The binder covered a mostly helical face of its target, the UPF0102 protein LBMAG06_06950 from Actinomycetota. This face offers small greasy side chains and an exposed tryptophan, with arginines around them and two short loop stretches at the edge. The binder is a nanobody, a single antibody domain that makes contact mainly through three loops, CDR1, CDR2 and CDR3, with help from its framework. Structures and outcomes alike were computed, each effect coming from a comparison of how well a structure prediction model rated the interfaces; nothing was measured.

Target sequence (possibly one domain of the full protein): MTAHERAVVRMARARWAEDLVASTYQRDGYEIIARNWHCREGELDIVAVLQEARVKTIVVVEVRARASNYFGSALESVTPAKQKKLRSAAKKFLAKQSINYSAVRFDVASVMGVKIEIVRDAF

Starting nanobody: QVQLQESGGGLVQSGGSLRLSCAASRNISSFLYLGWYRQAPGNQRELVASIFVGDPPAYVDSVKGRFTISRDIAENTVYLQMNSLNPEDTAVYYCKGFLLIGGRFKNYWGKGTQVTVSS

Modelled complex:
């Protein structure tokens, strides 16, 4: 497999993992309000909303796609620098949406094969 | 133009087996991903089994050890061998393909085939 073909596979795996994670959150009662949102400060893979009674929580989900034979930790790949970029991008997103909300939560979803591991409120 | 067509569904007794087929109108080696999903009444469509290019087959826990996904490149067909079926496996089963066409990633779905497992 060529370097170009490997890059295409990596992009495909990322897109597929994102779709799978989005579907999982929808099954769990979240509404997806944005995907692949970009600004100068960074990018957001998935932005979801959970409404529990009068509490509206905005959930930013960082998706990490891995090959089925990967053994590393999902959380190890979200560095403090990446966390700062995600927080900044989320702030910009929410400022533009005029959404009333009670809380913001950052989750990390790791996809390996067909398995999803979610660390809620990861940072 | 990509088309996927499932076949092999039907009614089977608990403990029985079925083999689903998904025929593709394009060489299946050009797909980056081929997979099987299912949807029971009142539920969202969920992943069952998949093949990514370069990876071994992967399965959700509820079917691991009972289902086997495979492909036949010569026949342009993806299979799902389903053994030890139980009523919870009752659903419409869908084939999904994912590939790069004209610089864009595209998803294609089959029409689905009904699997009904009686107790």
């Amino acid at each position: 497999m060529t370097a170009h073909e490997r890059a295409v596979v990596r992009m495909a795996r990322a897109r597929w993992a994102e779709d799978l994670v989005a579907s999982t959150y929808q099954r769990d009662g979240y509404e997806i309000i944005a995907r692949n949102w970009h600004c100068r400060e960074g990018e957001l893979d998935i932005v979801a909303v959970l409404q529990e009674a009068r509490v509206k929580t905005i959930v930013v989900v960082e998706v990490r796609a891995r090959a089925s034979n990967y053994f590393g930790s999902a959380l190890e790949s979200v560095t403090p620098a990446k966390q700062k970029k995600l927080r900044s991008a989320a702030k910009k997103f929410l400022a533009k949406q005029s959404i009333n909300y009670s809380a913001v939560r950052f989750d990390v979803a790791s996809v390996m094969g067909v398995k999803i591991e979610i660390v809620r409120d990861a940072f | 133009q990509v088309q996927l067509q499932e076949s092999g569904g039907g009614l089977v007794q608990s403990g029985g087996s079925l083999r689903l087929s998904c025929a593709a109108s394009r060489n299946i080696s050009s797909f980056l991903y081929l997979g099987w999903y299912r949807q029971a009444p009142g539920n969202q469509r969920e992943l069952v089994a998949s093949i990514f290019v370069g990876d071994p087959p992967a399965y959700v826990d509820s079917v691991k050890g009972r289902f086997t996904i495979s492909r036949d490149i010569a026949e342009n067909t993806v299979y799902l061998q389903m053994n030890s079926l139980n009523p919870e496996d009752t659903a419409v089963y869908y084939c999904k393909g994912f590939l790069l066409i004209g610089g864009r990633f595209k998803n294609y779905w089959g029409k689905g085939t009904q699997v009904t497992v009686s107790s």

Residues are numbered sequentially along each chain as shown, not by an antibody numbering scheme.

On the target, Val8, Val9, Met11, Ala12, Arg13, Arg15, Trp16, Asp19 and Leu20 lie in helices and form the center of the site. Gln26 and Arg27 are also helical, while Ala67, Ser68, Gly113 and Val114 belong to loops. In the starting nanobody, CDR1 placed Leu32 against target Val8 and Ala12, and Tyr33 against target Trp16. From CDR2, Phe52 lay on target Arg13 and Trp16, Val53 touched target Val9, and Asp55 formed a salt bridge, a pairing of opposite charges, with target Arg13. From CDR3, Phe98 met target Ala12 and Arg15, and Phe105 met target Met11 and Ala12. Framework residues Gln44, Leu47, Val60 and Asp61 held the edge.

Each design below changed the reference, meaning the best design so far. The starting nanobody was the first reference.

## Design 1: L32W, F52V and F105M

This design made three replacements, one in each CDR: L32W, F52V and F105M. Together they came out behind in the prediction, so the reference stayed as it was. In the reference, binder Leu32 and Phe105 shared target Ala12, and binder Phe52 covered target Arg13 and Trp16. The model could not settle on a position for any of the three new side chains. One plausible reading is that the changes in size and shape no longer suited this greasy patch, but nothing here separates one replacement from the others.

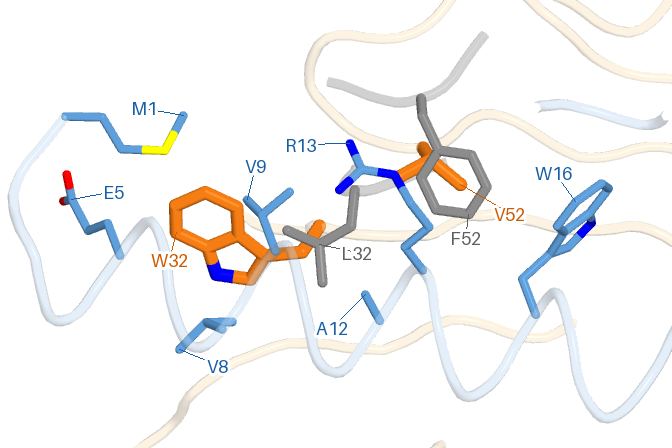
Close-up of L32W and F52V near target Val8, Ala12, Arg13 and Trp16, with the old side chains in gray, the new ones in orange and the target's residues in blue. Throughout, dashed lines are the polar contacts of just the one model drawn; the description keeps to bonds found in a majority of the models.

## Design 2: Y59V

The single replacement Y59V fell at the end of CDR2. Predicted affinity was higher, and this design became the new reference. Both the old tyrosine and the new valine only grazed target Val114. Nearby, binder Asp61 lost its salt bridge with target Lys115, which would normally count against a design. The contacts therefore do not explain the gain.

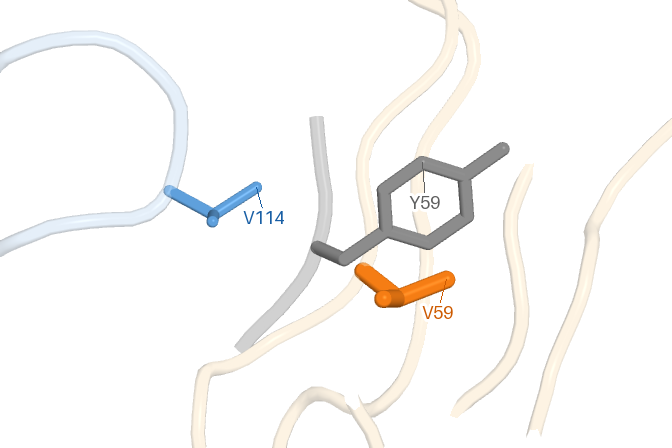
Close-up of Y59V beside target Val114.

## Design 3: F52E

In the middle of CDR2, F52E exchanged an aromatic ring for a negatively charged chain. The design fell far behind in the prediction, and the reference was kept. Binder Phe52 had rested on target Ala12, Arg13 and Trp16; the glutamate had no reliably modelled position. A charged group is probably a poor substitute for a greasy ring against alanine and tryptophan, and the nearby positive charge of target Arg13 evidently did not make up for it in the model.

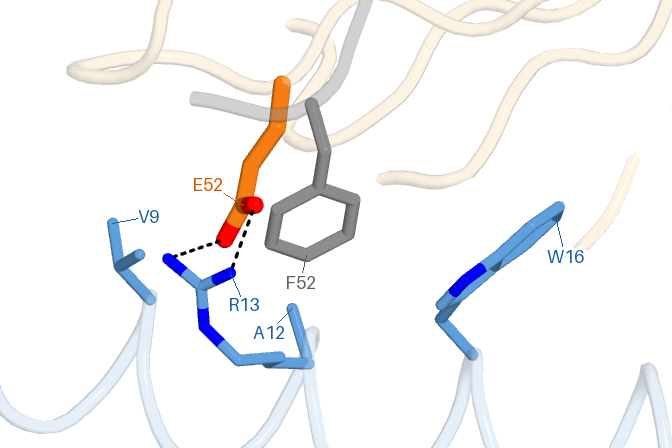
Close-up of F52E near target Ala12, Arg13 and Trp16.

## Design 4: S30E

S30E placed a negative charge in CDR1. Predicted affinity was essentially unchanged, and the reference was not replaced. Neither binder Ser30 nor the glutamate that took its place made a lasting contact with the target. The simplest inference is that this position lay too far from the target for the new charge to matter much.

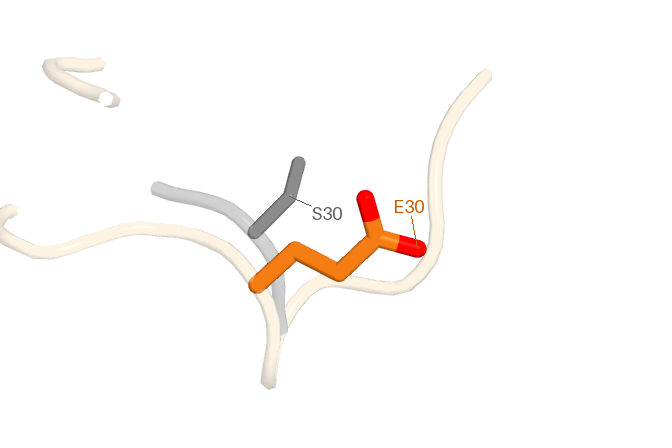
Close-up of S30E, with no target residue close enough to be drawn.

## Design 5: V53F

V53F put a large aromatic side chain in CDR2, next door to Phe52. The design came out behind in the prediction, leaving the reference in place. Binder Val53 had touched target Val9. The phenylalanine kept that contact and added target Met1, while binder Phe105 picked up target Arg15. More contact thus came with a lower predicted affinity. The extra bulk may have fitted at some cost, but the contacts themselves do not show one.

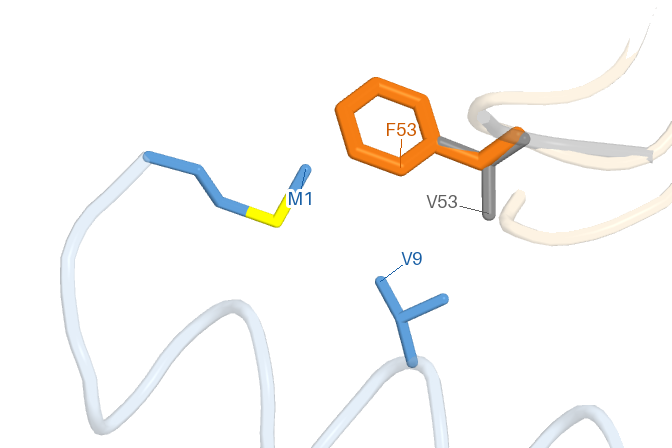
Close-up of V53F near target Met1 and Val9.

## Design 6: F52Y

F52Y returned to the middle of CDR2 with a mild change: tyrosine is phenylalanine plus a hydroxyl group. Even so, predicted affinity was far lower, and the reference held. The old ring had lain against target Ala12, Arg13 and Trp16, whereas the model gave the new one no dependable placement. Since the aromatic ring was retained, the added polar group is the likely source of trouble.

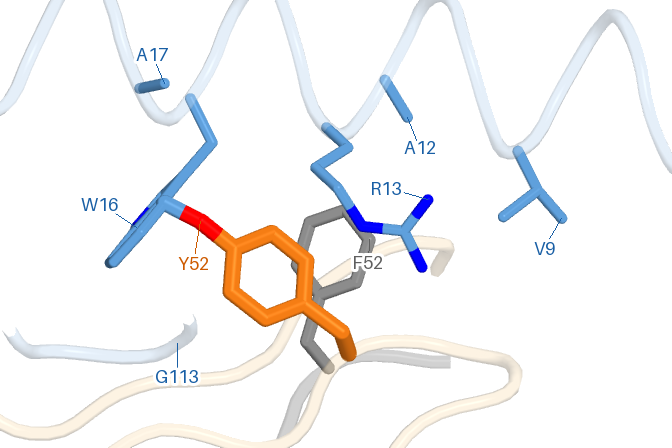
Close-up of F52Y near target Ala12, Arg13 and Trp16.

## Design 7: Y33A

Y33A cut a large CDR1 side chain back to a single methyl group. This design came out ahead in the prediction and became the new reference. Binder Tyr33 had packed against target Trp16, and the small alanine still did. Around it the neighbors rearranged: binder Phe98 gained contact with target Trp16, while binder Leu47 lost it. Removing the bulky tyrosine may have given Phe98 room to reach the tryptophan.

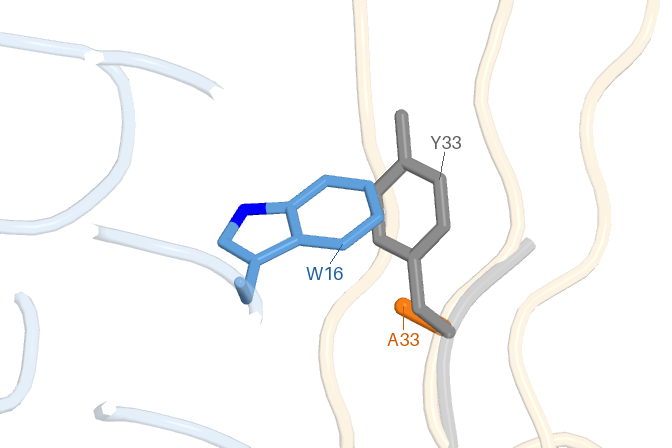
Close-up of Y33A beside target Trp16.

## Design 8: L32F, A58S and V59Y

Three replacements came together here: L32F in CDR1, with A58S and V59Y in CDR2. The last restored the starting tyrosine at position 59. The prediction put the design level with the reference, which was retained. Binder Leu32 had only brushed target Ala12, while Phe32 packed against target Val8, Val9 and Ala12. Binder Ser58 kept Ala58's contact with target Val114, added Gly113 and formed a hydrogen bond to the backbone of Val114. Tyr59 made only slight contact, with target Val114 and Lys115. Binder Pro56 also gained target Ser68. The new contacts brought no net gain, possibly because benefits and costs canceled, but this design alone cannot assign them.

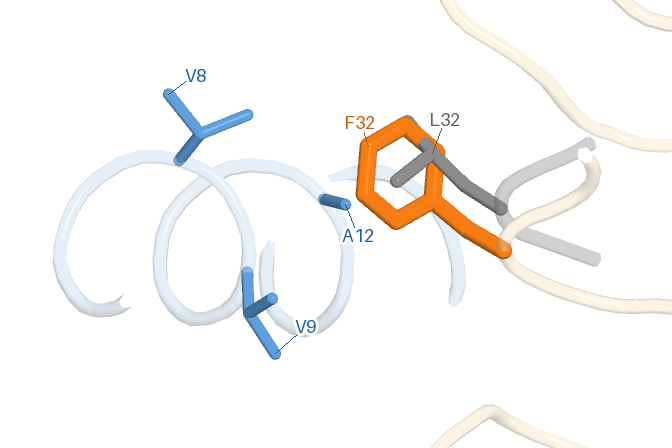
Close-up of L32F near target Val8, Val9 and Ala12.

## Design 9: V59Y

V59Y was now made alone, again restoring the starting tyrosine. Predicted affinity was lower, and the reference stood. Valine and tyrosine alike made only marginal contact with target Val114, so the contacts again offer no explanation. The result does agree with design 2, where the opposite replacement helped. It also suggests that L32F, A58S or the pair offset a cost from V59Y in design 8.

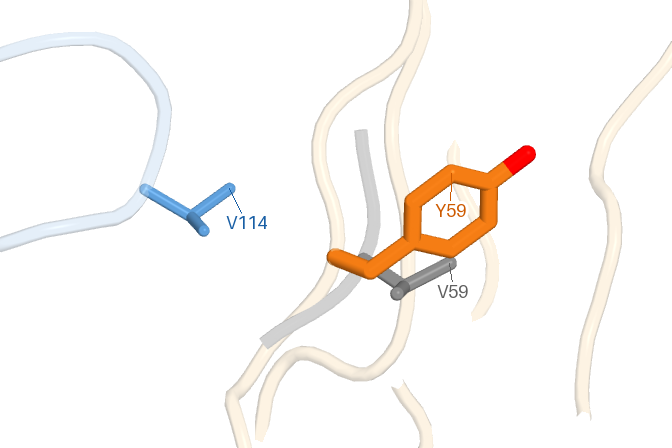
Close-up of V59Y beside target Val114.

## Design 10: F52I

F52I kept position 52 greasy but removed its aromatic ring. The design came out far behind in the prediction, and the reference was unchanged. Binder Ile52 still packed on target Trp16 but gave up Phe52's contacts with target Ala12 and Arg13. Elsewhere, binder Leu32 gained target Val8, and binder Asp55 lost contact with target Ser68. Being greasy was apparently not enough; the flat, broader ring seems to have suited this spot better.

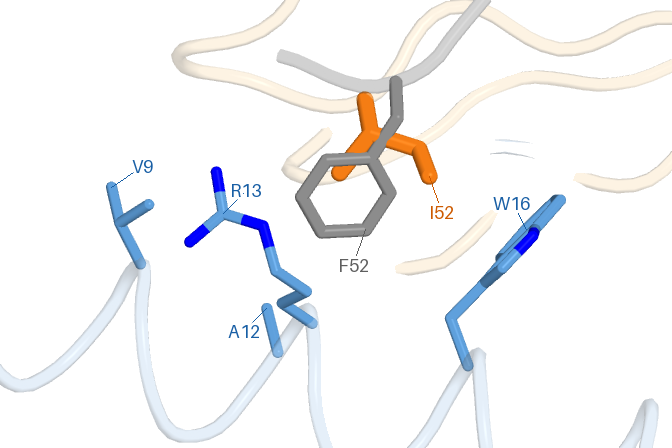
Close-up of F52I near target Ala12, Arg13 and Trp16.

## Design 11: L32F, L34F and R104E

This design combined L32F and L34F in CDR1 with R104E in CDR3. Predicted affinity was higher, and it became the new reference. The clearest change was at position 32, where leucine had only brushed target Ala12 and phenylalanine packed on target Val8, Val9 and Ala12. Binder Phe34 just reached target Trp16, and position 104 made no steady contact before or after. Binder Ser50 lost its contact with target Trp16. The broader greasy contact of Phe32 may have contributed, but the three replacements were never separated.

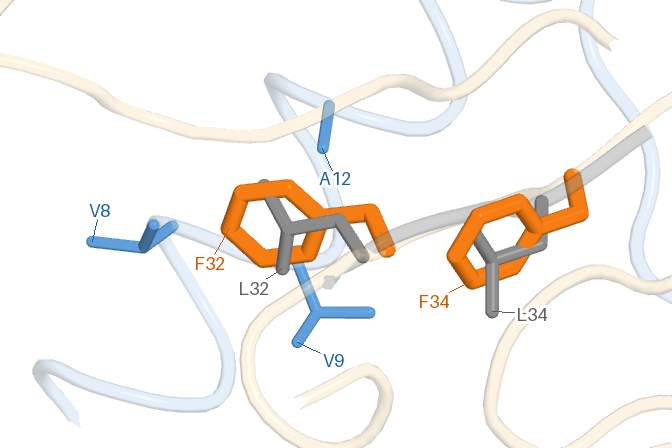
Close-up of L32F and L34F near target Val8, Val9 and Ala12.

## Design 12: F98Y

F98Y added a hydroxyl group to a central CDR3 ring. The design came out behind in the prediction, so the reference remained. Binder Phe98 had packed on target Ala12, Arg15 and Trp16. Tyr98 kept Ala12 and Trp16, lost Arg15 and gained a hydrogen bond to the backbone of Ala12. That bond did not compensate in the model, perhaps because a polar group was costly to place in such greasy surroundings.

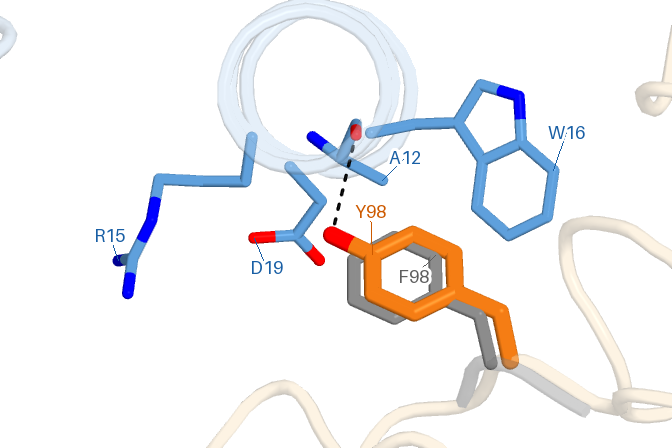
Close-up of F98Y near target Ala12, Arg15 and Trp16.

## Design 13: D55P, F98Q and F105L

The replacements were D55P in CDR2, and F98Q and F105L in CDR3. Predicted affinity dropped far below that of the reference, which was kept. Binder Pro55 could not form Asp55's salt bridge with target Arg13. Gln98 hydrogen-bonded to and packed on target Trp16 but lost Ala12 and Arg15, and Leu105 kept target Val8 and Ala12 but lost Met11 and Arg15. The whole binder also shifted on the target. Binder Tyr37 and Gln44 gained hydrogen bonds to target Asp19 and Gln26, respectively, while several packing contacts disappeared. Losing a charge pair and two aromatic rings plausibly weakened the predicted interface, though their shares cannot be told apart.

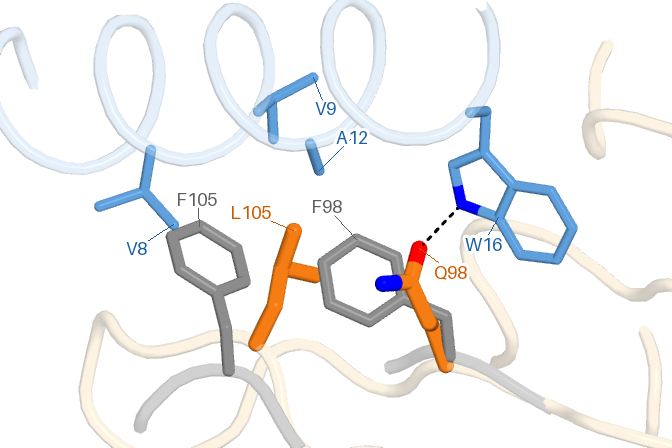
Close-up of F98Q and F105L near target Val8, Ala12 and Trp16, with the old binder laid onto the new pose.

## Design 14: A33E

A33E put a longer, charged side chain at the CDR1 position that had started as tyrosine. The prediction showed no real difference, and the reference was not replaced. Binder Glu33 still packed on target Trp16 and added a hydrogen bond to it. Meanwhile, binder Val60 lost target Val114 and binder Lys96 lost target Trp16. The new bond may have roughly balanced those losses.

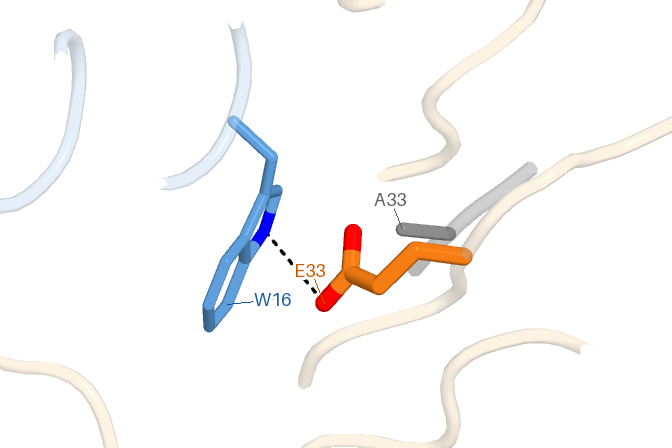
Close-up of A33E beside target Trp16.

## Design 15: K96Y

K96Y replaced a flexible, positively charged CDR3 side chain with an aromatic one. The design came out behind in the prediction, and the reference stayed. Binder Lys96 had packed along target Trp16; Tyr96 formed a hydrogen bond to that tryptophan but no longer packed on it. The lost packing may have mattered, although design 14 lost the same contact without falling behind.

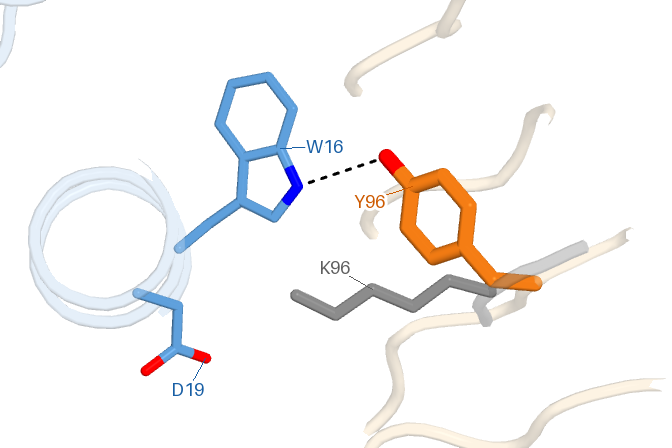
Close-up of K96Y near target Trp16 and Asp19.

## The best design and what the target wants

The overall best was design 11, which carried Y59V, Y33A, L32F, L34F and R104E. Its predicted affinity was far higher than that of the starting nanobody, and the model placed its interface with confidence.

Final sequence: QVQLQESGGGLVQSGGSLRLSCAASRNISSFFAFGWYRQAPGNQRELVASIFVGDPPAVVDSVKGRFTISRDIAENTVYLQMNSLNPEDTAVYYCKGFLLIGGEFKNYWGKGTQVTVSS

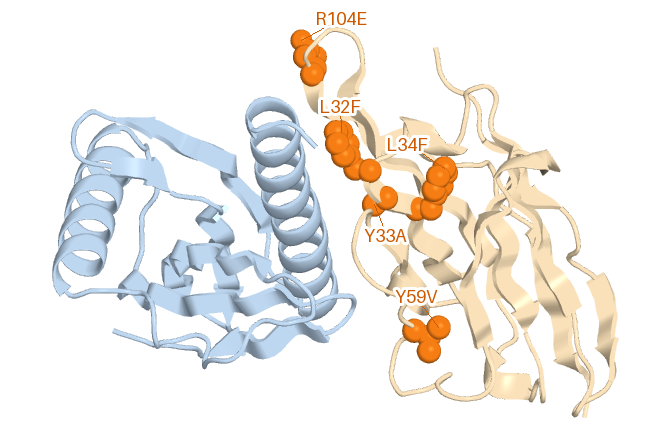
The whole final complex, with the target in pale blue, the binder in pale orange and the side chains that differ from the start as orange spheres.

The predictions favor a greasy, aromatic core over the target's Ala12 and Trp16. Binder position 52 gave the firmest lesson: it wanted phenylalanine, and glutamate, tyrosine and isoleucine each cost a great deal when tried alone. Position 98 also favored phenylalanine over tyrosine. Phenylalanine at 105 made broad contact in the best design, but its alternatives were tested only in groups. Phenylalanine at 32 is promising with the same reservation.

Around that core, size mattered. Position 33 did better with alanine than with tyrosine, and glutamate was equally acceptable. Position 53 favored valine over phenylalanine, and position 59 favored valine over tyrosine in both directions, for reasons the contacts do not reveal. Lysine was preferred to tyrosine at 96. Aspartate at 55 is worth keeping for its charge pairing with target Arg13, although its loss was never tested alone.

What to avoid, then, is a polar or charged group at position 52, a hydroxyl at 98, and added bulk at 53 or 59. Nor should new contacts be taken as proof of improvement: designs 5 and 12 both gained some and still came out behind in the prediction.